Biochemist: The target is a stress-response A/B barrel domain-containing protein from Microbacterium: MAIRHIVLFQLAASDPETRAAHAAEAKERLEALVGVVPGLLELTVSRNAAYEGENHDIVLDALFPDLAALEAYQVHPAHVEAARFVGSVRSGRAAIDLEV

The starting nanobody, numbered sequentially along its chain, is: DVQLVESGGGLVQAGGSLRVSCAASGRISDDATFGWFRQAPGKEREFVAAINWNSGSTYYADSVKGRFTISRDSAKNTVYLQMNSLKPEDTAVYYCAANDNGLPPSLMPEEVIDYWGQGTQVTVSS

Predicted complex (target, then binder):
């Protein structure tokens, strides 16, 4: 069963310009994993458009052919490096995984 | 920055019990996963147990299931490992570990660990 992996992040910076720069770098690093991580079919990072301060700031939306591919992605060295960058700039995280 | 400090190790007779603690300081997100690893003399470090801070869900290595219990105390920012029915083969340095990127307890290989403690020695005599 294919898995859609959705992760919401709150960014830690209070300055809007810094927060936008961190969102852009997170997008660049995470989207670059497509073609590098085997089994990662799609990955997009998008910016929140409404209710700033209440909603999360960015969303990661990724597609995998099965749960095993998602688990391999989670531990892949390229993903670990990108995740550490995101961890350094985020203040919150929520996730859901859907069968599709 | 996060620091993990283990305590509670010591010498115990086979069949006995021991509780080790891991105090966390610094900023860790609510969805962090904490775990215990151990390293016996001459062996590679191995996974023992993990707990997700927010959900409280747990995962155990087969070798310790039913004997060890991992738990947390949010008021003290502390993770515990209660070790019962101890065997000589449980002798090892026990390390506290944390992943601050939201991984489930069942997916905690060493490569994803962000923070390590210094370790506490547990020795089980026959």
């Amino acid at each position: 069963m294919a898995i859609r992996h959705i992760v919401l992040f709150q960014l830690a910076a209070s300055d809007p310009e810094t927060r936008a720069a961190h969102a852009a770098e997170a997008k660049e690093r995470l989207e670059a994993l497509v073609g590098v991580v085997p089994g990662l079919l799609e990955l997009t990072v998008s910016r929140n458009a409404a209710y700033e301060g209440e909603n999360h700031d960015i969303v990661l939306d990724a597609l995998f052919p099965d749960l095993a591919a998602l688990e391999a992605y989670q531990v892949h060295p390229a993903h670990v490096e990108a995740a550490r960058f995101v961890g350094s700039v985020r203040s919150g995280r929520a996730a859901i995984d859907l069968e599709v | 920055d996060v620091q993990l400090v283990e305590s509670g190790g010591g010498l115990v007779q086979a069949g006995g019990s021991l509780r080790v603690s891991c105090a966390a300081s610094g900023r860790i997100s609510d969805d962090a996963t904490f775990g215990w690893f151990r390293q016996a003399p001459g062996k590679e470090r191995e996974f023992v147990a993990a707990i997700n801070w927010n959900s409280g869900s747990t995962y155990y290595a087969d070798s310790v299931k039913g004997r060890f219990t991992i738990s947390r105390d949010s008021a003290k920012n502390t993770v515990y490992l209660q070790m019962n029915s101890l065997k000589p083969e449980d002798t090892a340095v026990y390390y506290c570990a944390a992943n601050d990127n939201g991984l489930p307890p069942s997916l905690m290989p060493e490569e994803v660990i962000d923070y390590w403690g210094q370790g506490t020695q547990v020795t089980v005599s026959s």

Structural biologist: None of these binders has been made or assayed, so every structure and outcome is a prediction.

Biochemist: The first step puts valine in place of the binder's Leu103 and threonine in place of Leu107. Better binder, worse, or equivalent?

Structural biologist: Far worse, by prediction. Both CDR3 leucines rest against a target helix, Leu103 on Gln74 and Leu107 on Glu71, Gln74 and Val75. The variant has no reliable placement, perhaps because the shorter side chains cover that surface poorly.

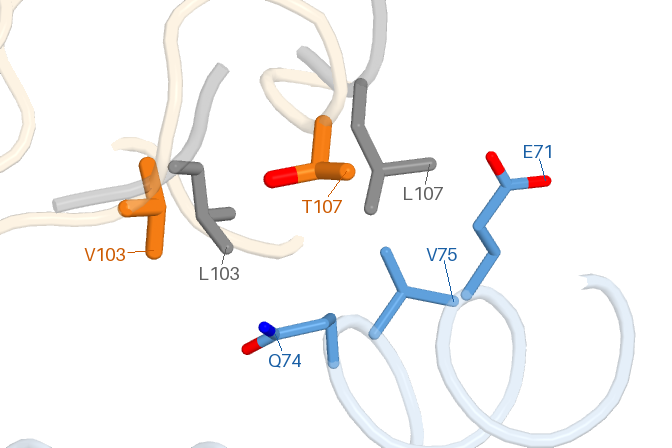
Valine in place of Leu103 and threonine in place of Leu107, with old side chains gray, new ones orange, and target Glu71, Gln74 and Val75 blue. Only one of the repeated predictions is pictured each time, with dashes for its possible hydrogen bonds; some don't hold up in repeat predictions, and the text doesn't count them.

Biochemist: Would glutamate in place of Asp31, with serine in place of Leu103, make binding weaker or stronger?

Structural biologist: Much weaker, the prediction says. Asp31 in CDR1 forms salt bridges with target Arg90 and Arg93. Glutamate keeps the charge but extends it, while serine removes the bulk lying against target Gln74. No convincing binding mode remains, and either mutation could be responsible.

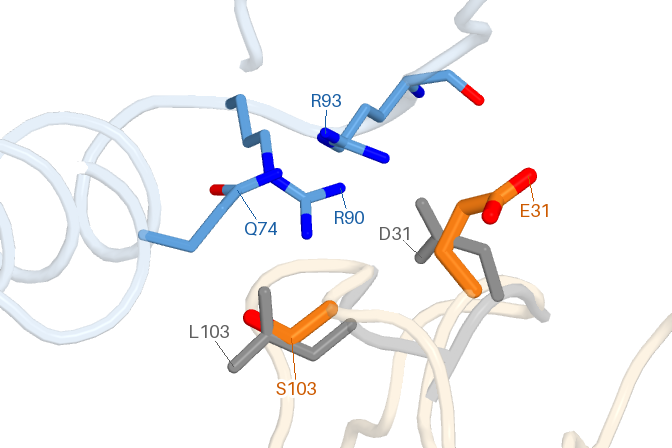
Glutamate in place of Asp31 and serine in place of Leu103, overlaid on the earlier pose beside target Gln74, Arg90 and Arg93.

Biochemist: Does glutamine in place of Val112 make a better or a worse binder?

Structural biologist: A far worse one, as modelled. Val112 in CDR3 sits against target Val75, and this mutation alone leaves the complex uncertain. That suggests the spot needs a compact, nonpolar partner.

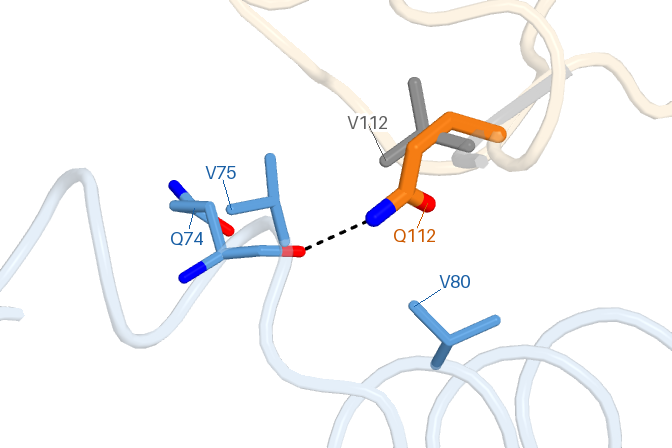
Glutamine in place of Val112, near target Gln74, Val75 and Val80.

Biochemist: Does glycine in place of both Leu103 and Leu107 reduce affinity?

Structural biologist: Yes, predicted affinity falls sharply. The side chains covering target Glu71, Gln74 and Val75 are gone, and the binder cannot be placed with confidence. Glycine may also loosen the loop.

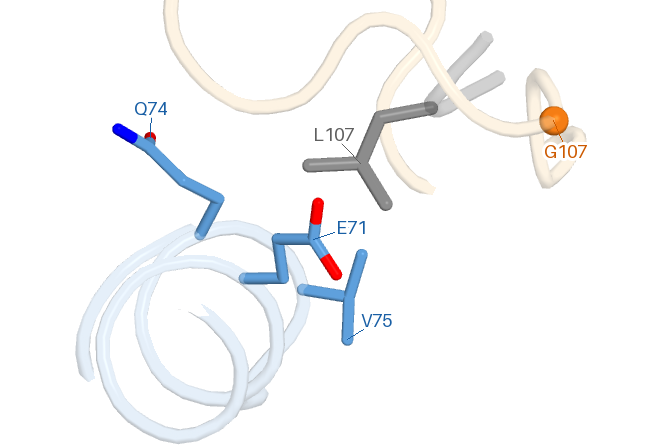
Glycine in place of Leu107, near target Glu71, Gln74 and Val75.

Biochemist: Do lysine in place of Leu107 and isoleucine in place of Val112 lower affinity?

Structural biologist: Yes, they are expected to lower it greatly. Both original residues touch target Val75, which may tolerate neither a nearby charge nor extra bulk. The variant's structure is too uncertain to tell, and the starting design remains the best so far.

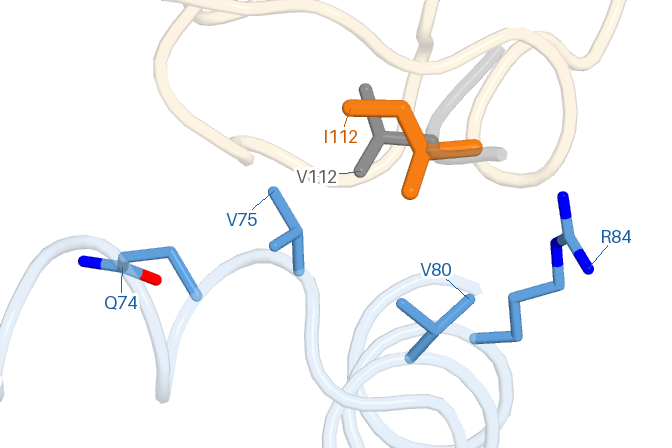
Isoleucine in place of Val112, near target Gln74, Val75, Val80 and Arg84.

Biochemist: Evaluate phenylalanine in place of Ser29 with valine in place of Glu111: better, worse, or equivalent?

Structural biologist: Far better in the prediction, and both carry forward. Ser29 only grazes target Arg90, whereas the phenylalanine ring lies against Arg90 and Ser91. Glu111 hardly reaches target Val80 and Arg84, but Val111 hydrogen-bonds to Arg84 through its backbone. Together these gains seem to outweigh Asp31's lost packing against target Arg93.

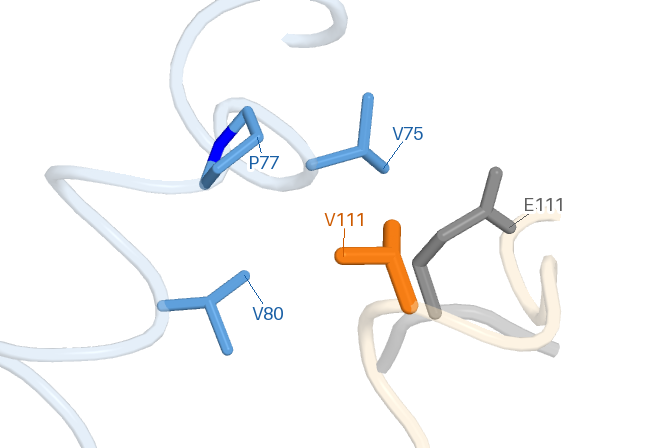
Valine in place of Glu111, near target Val75, Pro77 and Val80.

Biochemist: Take glutamine in place of Arg27, tyrosine in place of Asn101 and arginine in place of Leu107. Is binding weaker or stronger than in the best design so far?

Structural biologist: Weaker, by prediction. Tyr101 keeps the asparagine's contact with target Ala83, adds Val80 and hydrogen-bonds to the Gln74 backbone. However, Arg107 gives up the leucine's hold on the helix, and Gln27 loses Arg27's glancing contacts. Those losses may outweigh anything the tyrosine adds.

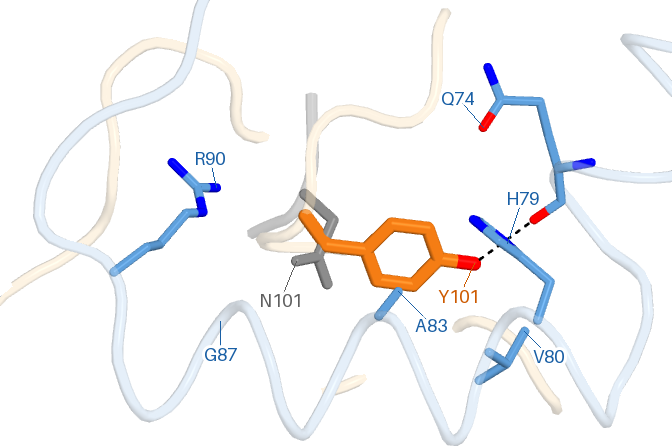
Tyrosine in place of Asn101, among target residues including Gln74, Val80 and Ala83.

Biochemist: Is the binder better or worse with glycine in place of Leu107 and asparagine in place of Asp114?

Structural biologist: It is computed to be far worse. The leucine's packing goes, as does the charge behind Asp114's salt bridge to target Arg84. Losing both plausibly explains why no dependable pose emerges.

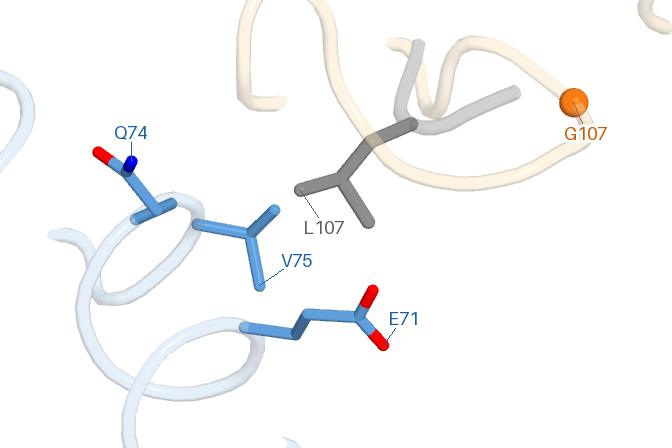
Glycine in place of Leu107, overlaid on the earlier pose beside target Glu71, Gln74 and Val75.

Biochemist: This step has phenylalanine in place of Gly102, isoleucine in place of Leu103 and histidine in place of Ser106. Does affinity decrease?

Structural biologist: No, predicted affinity increases, and all three are kept. Phe102 lays a ring against target Arg93, which glycine scarcely reaches. Ile103 preserves the contact with target Gln74, and His106 hydrogen-bonds to target Glu71, where serine has no lasting partner. Asn101 gains a hydrogen bond to target Ala83's backbone, while Asp100 loses its backbone bond to target Arg90 and Leu107 leaves target Val75. No single mutation can take the credit.

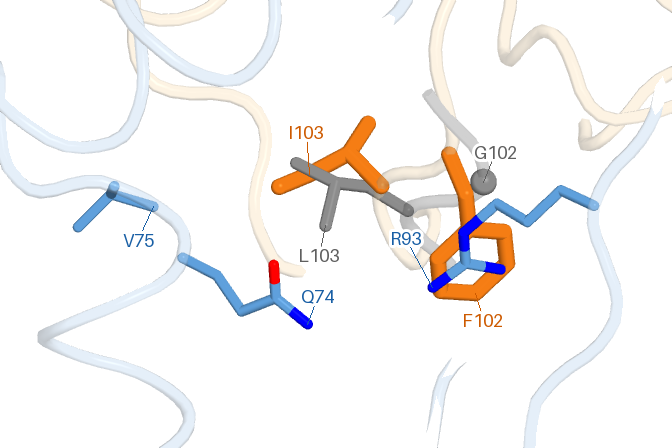
Phenylalanine in place of Gly102 and isoleucine in place of Leu103, near target Gln74, Val75 and Arg93.

Biochemist: Does aspartate in place of Ile113 reduce affinity?

Structural biologist: Yes, it reduces the modelled affinity. Binder positions 113 and 111 both lose their backbone hydrogen bonds to target Arg84. Packing on target Gln74 and Val75 also shifts from Ile103 and Pro109 to Leu107 and Glu110. The isoleucine probably helps shape the loop, so a side chain can matter even when the backbone makes the contact.

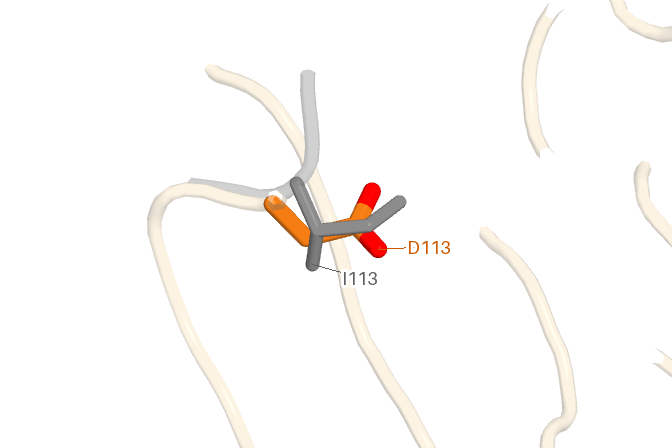
Aspartate in place of Ile113, with no target residue near enough to show.

Biochemist: Consider isoleucine in place of Phe102 and serine in place of Leu107: better, worse, or equivalent?

Structural biologist: Far worse, as computed. Position 102 moves from target Arg93 to Gln74, which Ile103 no longer touches. Target Glu71 loses both Leu107's packing and His106's hydrogen bond. Asp100 regains its backbone bond to target Arg90, apparently too little to compensate.

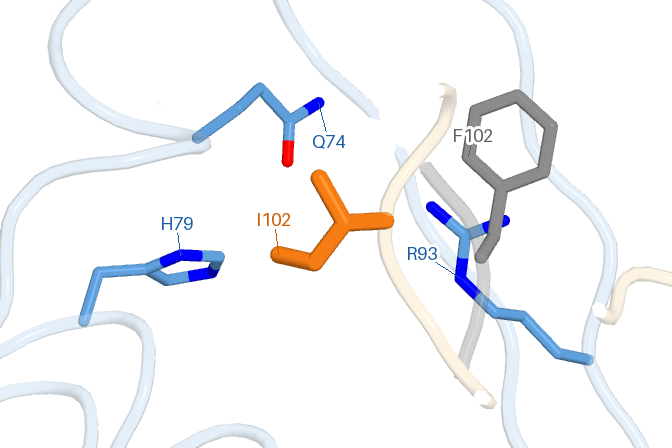
Isoleucine in place of Phe102, near target Gln74, His79 and Arg93.

Biochemist: Would glycine in place of Phe29 and serine in place of Asn101 weaken binding or strengthen it?

Structural biologist: They are predicted to weaken it greatly. Serine keeps the asparagine's hydrogen bond to target Ala83's backbone, while glycine abandons the ring's packing on target Gly87, Arg90 and Ser91. The missing ring is the likelier cause, though this step does not isolate it.

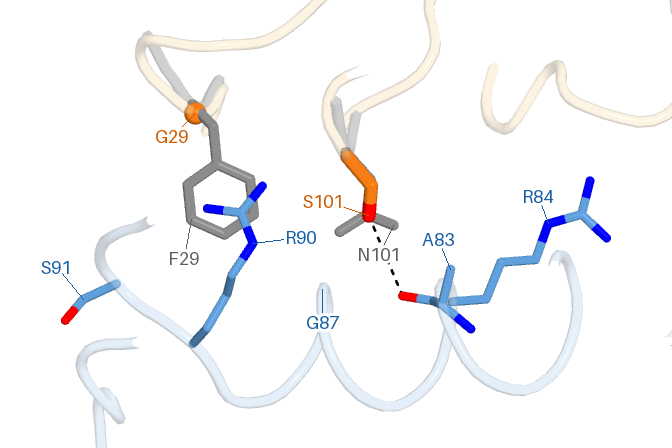
Glycine in place of Phe29 and serine in place of Asn101, near target Ala83, Arg84, Gly87, Arg90 and Ser91.

Biochemist: Do leucine in place of Phe29 and glutamate in place of Asp114 make a better or a worse binder?

Structural biologist: A worse one, by prediction. Leucine still covers target Gly87 and Arg90 but misses Ser91. Glutamate loses the salt bridge to target Arg84 despite keeping the charge, which suggests that length matters. Val111's bond to Arg84 and the packing of Ile103 and Pro109 also go, and new contacts from the binder's Arg27, Leu107 and Val111 seem not to make up for them.

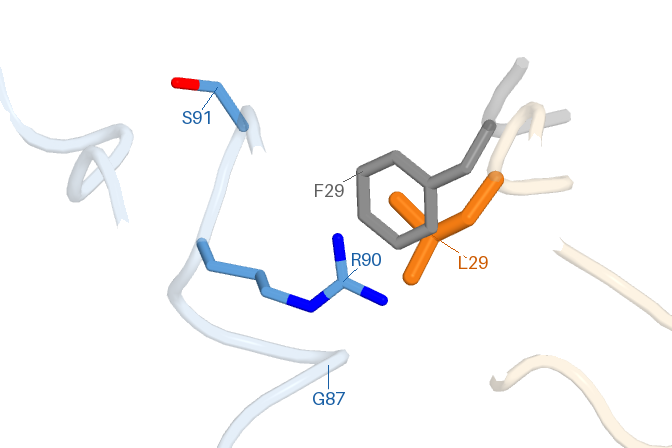
Leucine in place of Phe29, near target Gly87, Arg90 and Ser91.

Biochemist: Does serine in place of Asn52 decrease affinity?

Structural biologist: No, computed affinity rises, making this the best design so far. Neither residue at this CDR2 position holds a contact with the target, so the contacts do not explain the gain.

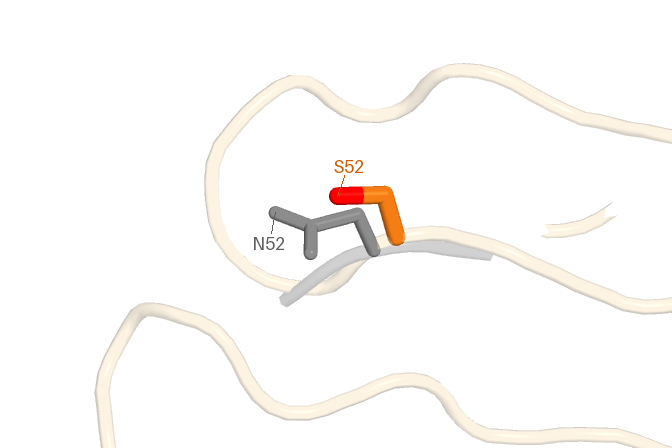
Serine in place of Asn52, with no target residue close enough to draw.

Biochemist: Does affinity drop with asparagine in place of Ser52, leucine in place of Pro104 and isoleucine in place of Val112?

Structural biologist: Yes, steeply, in the prediction. This undoes the previous gain, enlarges the residue facing target Val75 and removes a proline that has no stable target contact but may stiffen CDR3. The variant finds no trustworthy pose, and the three effects cannot be separated.

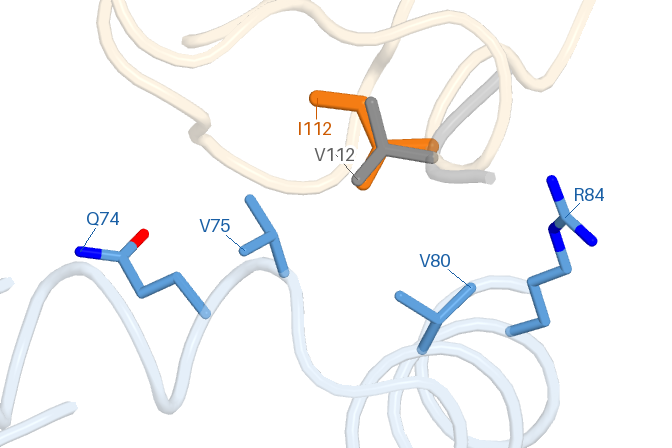
Isoleucine in place of Val112, beside target Gln74, Val75, Val80 and Arg84.

Biochemist: Evaluate serine in place of Asn54 with asparagine in place of Asp100: better, worse, or equivalent?

Structural biologist: Better, as modelled, and both carry forward. Before and after, position 54 stays off the target and position 100 only brushes target Arg90, so the contacts offer no reason.

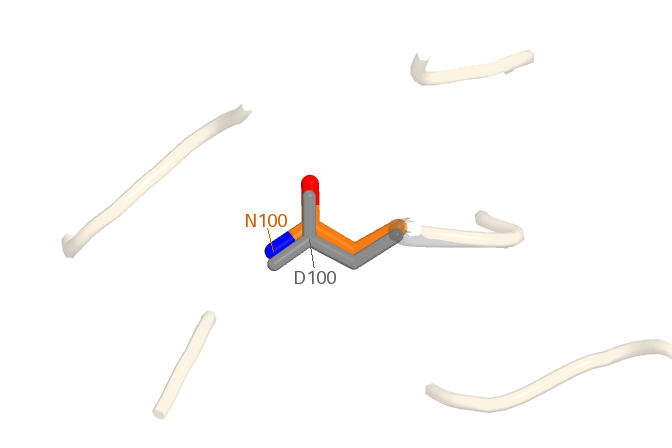
Asparagine in place of Asp100, with no target residue within drawing range.

Biochemist: Would asparagine in place of Asp31 and threonine in place of Phe102 give weaker or stronger binding?

Structural biologist: Much weaker binding is expected. The salt bridge to target Arg90 becomes a plain hydrogen bond. Threonine still touches target Arg93 and even hydrogen-bonds to it, but offers less surface. These arginines seem to prefer a charge and a broad ring.

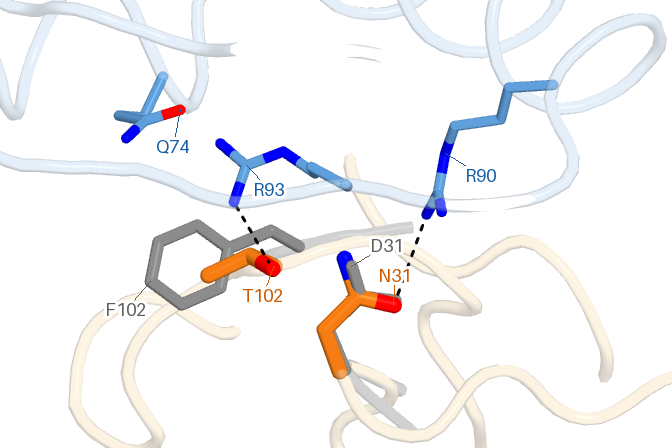
Asparagine in place of Asp31 and threonine in place of Phe102, near target Gln74, Arg90 and Arg93.

Biochemist: Is the binder better or worse with aspartate in place of Asn101 and isoleucine in place of Val112?

Structural biologist: Far worse, by prediction. Asn101 now only skims the target, and aspartate adds salt bridges to its Arg90 and Arg93. Yet position 112 slides from target Val75 to Pro77, Val111 loses target Pro77 and Arg84, and Ile103 leaves target Gln74. New salt bridges apparently cannot offset a poorly seated loop.

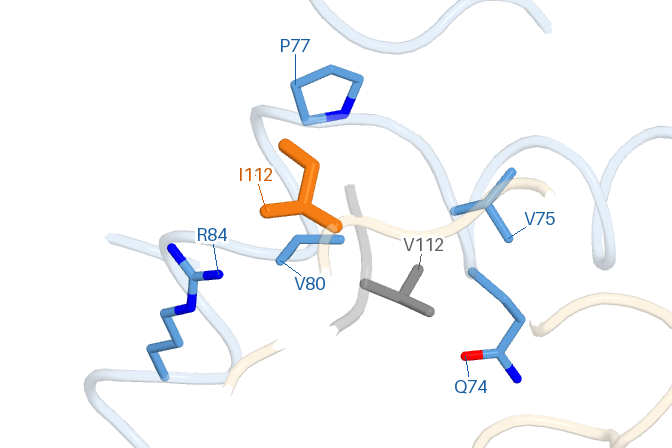
Isoleucine in place of Val112, among target residues including Val75, Pro77 and Arg84.

Biochemist: Which design is best overall?

Structural biologist: The one carrying Phe29, Ser52, Ser54, Asn100, Phe102, Ile103, His106 and Val111. It is predicted to be far better than the start, with a confidently modelled interface: DVQLVESGGGLVQAGGSLRVSCAASGRIFDDATFGWFRQAPGKEREFVAAISWSSGSTYYADSVKGRFTISRDSAKNTVYLQMNSLKPEDTAVYYCAANNNFIPPHLMPEVVIDYWGQGTQVTVSS

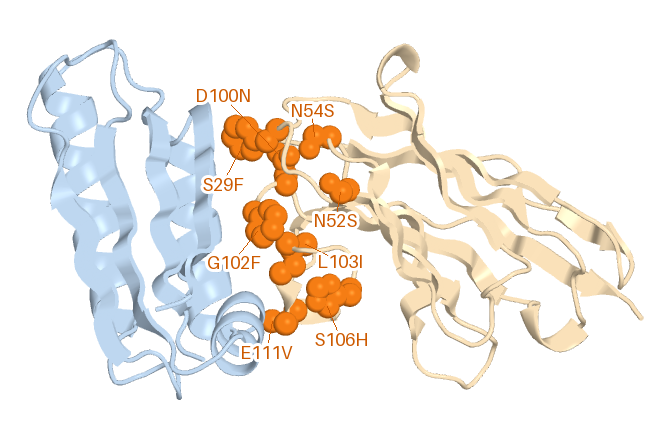
The whole final complex, with the target pale blue, the binder pale orange and side chains that differ from the start as orange spheres.

Biochemist: What does this target want from a binder?

Structural biologist: The predictions favor aromatic rings and short acidic side chains at its arginines: Phe29 and Asp31 at target Arg90, Phe102 at target Arg93, and Asp114 at target Arg84, which also bonds to the backbones of Val111 and Ile113. Along the helical surface they favor mostly nonpolar packing: Ile103 on target Gln74, Pro109 and Val112 on target Val75, Val111 on target Pro77, and Leu107 on target Glu71, where His106 adds a hydrogen bond.

They most directly disfavor glutamine at binder position 112 and aspartate at 113. From combined mutations, they also argue against removing either ring, altering Asp31 or Asp114, shrinking residue 103, making 107 small or charged, or putting isoleucine at 112.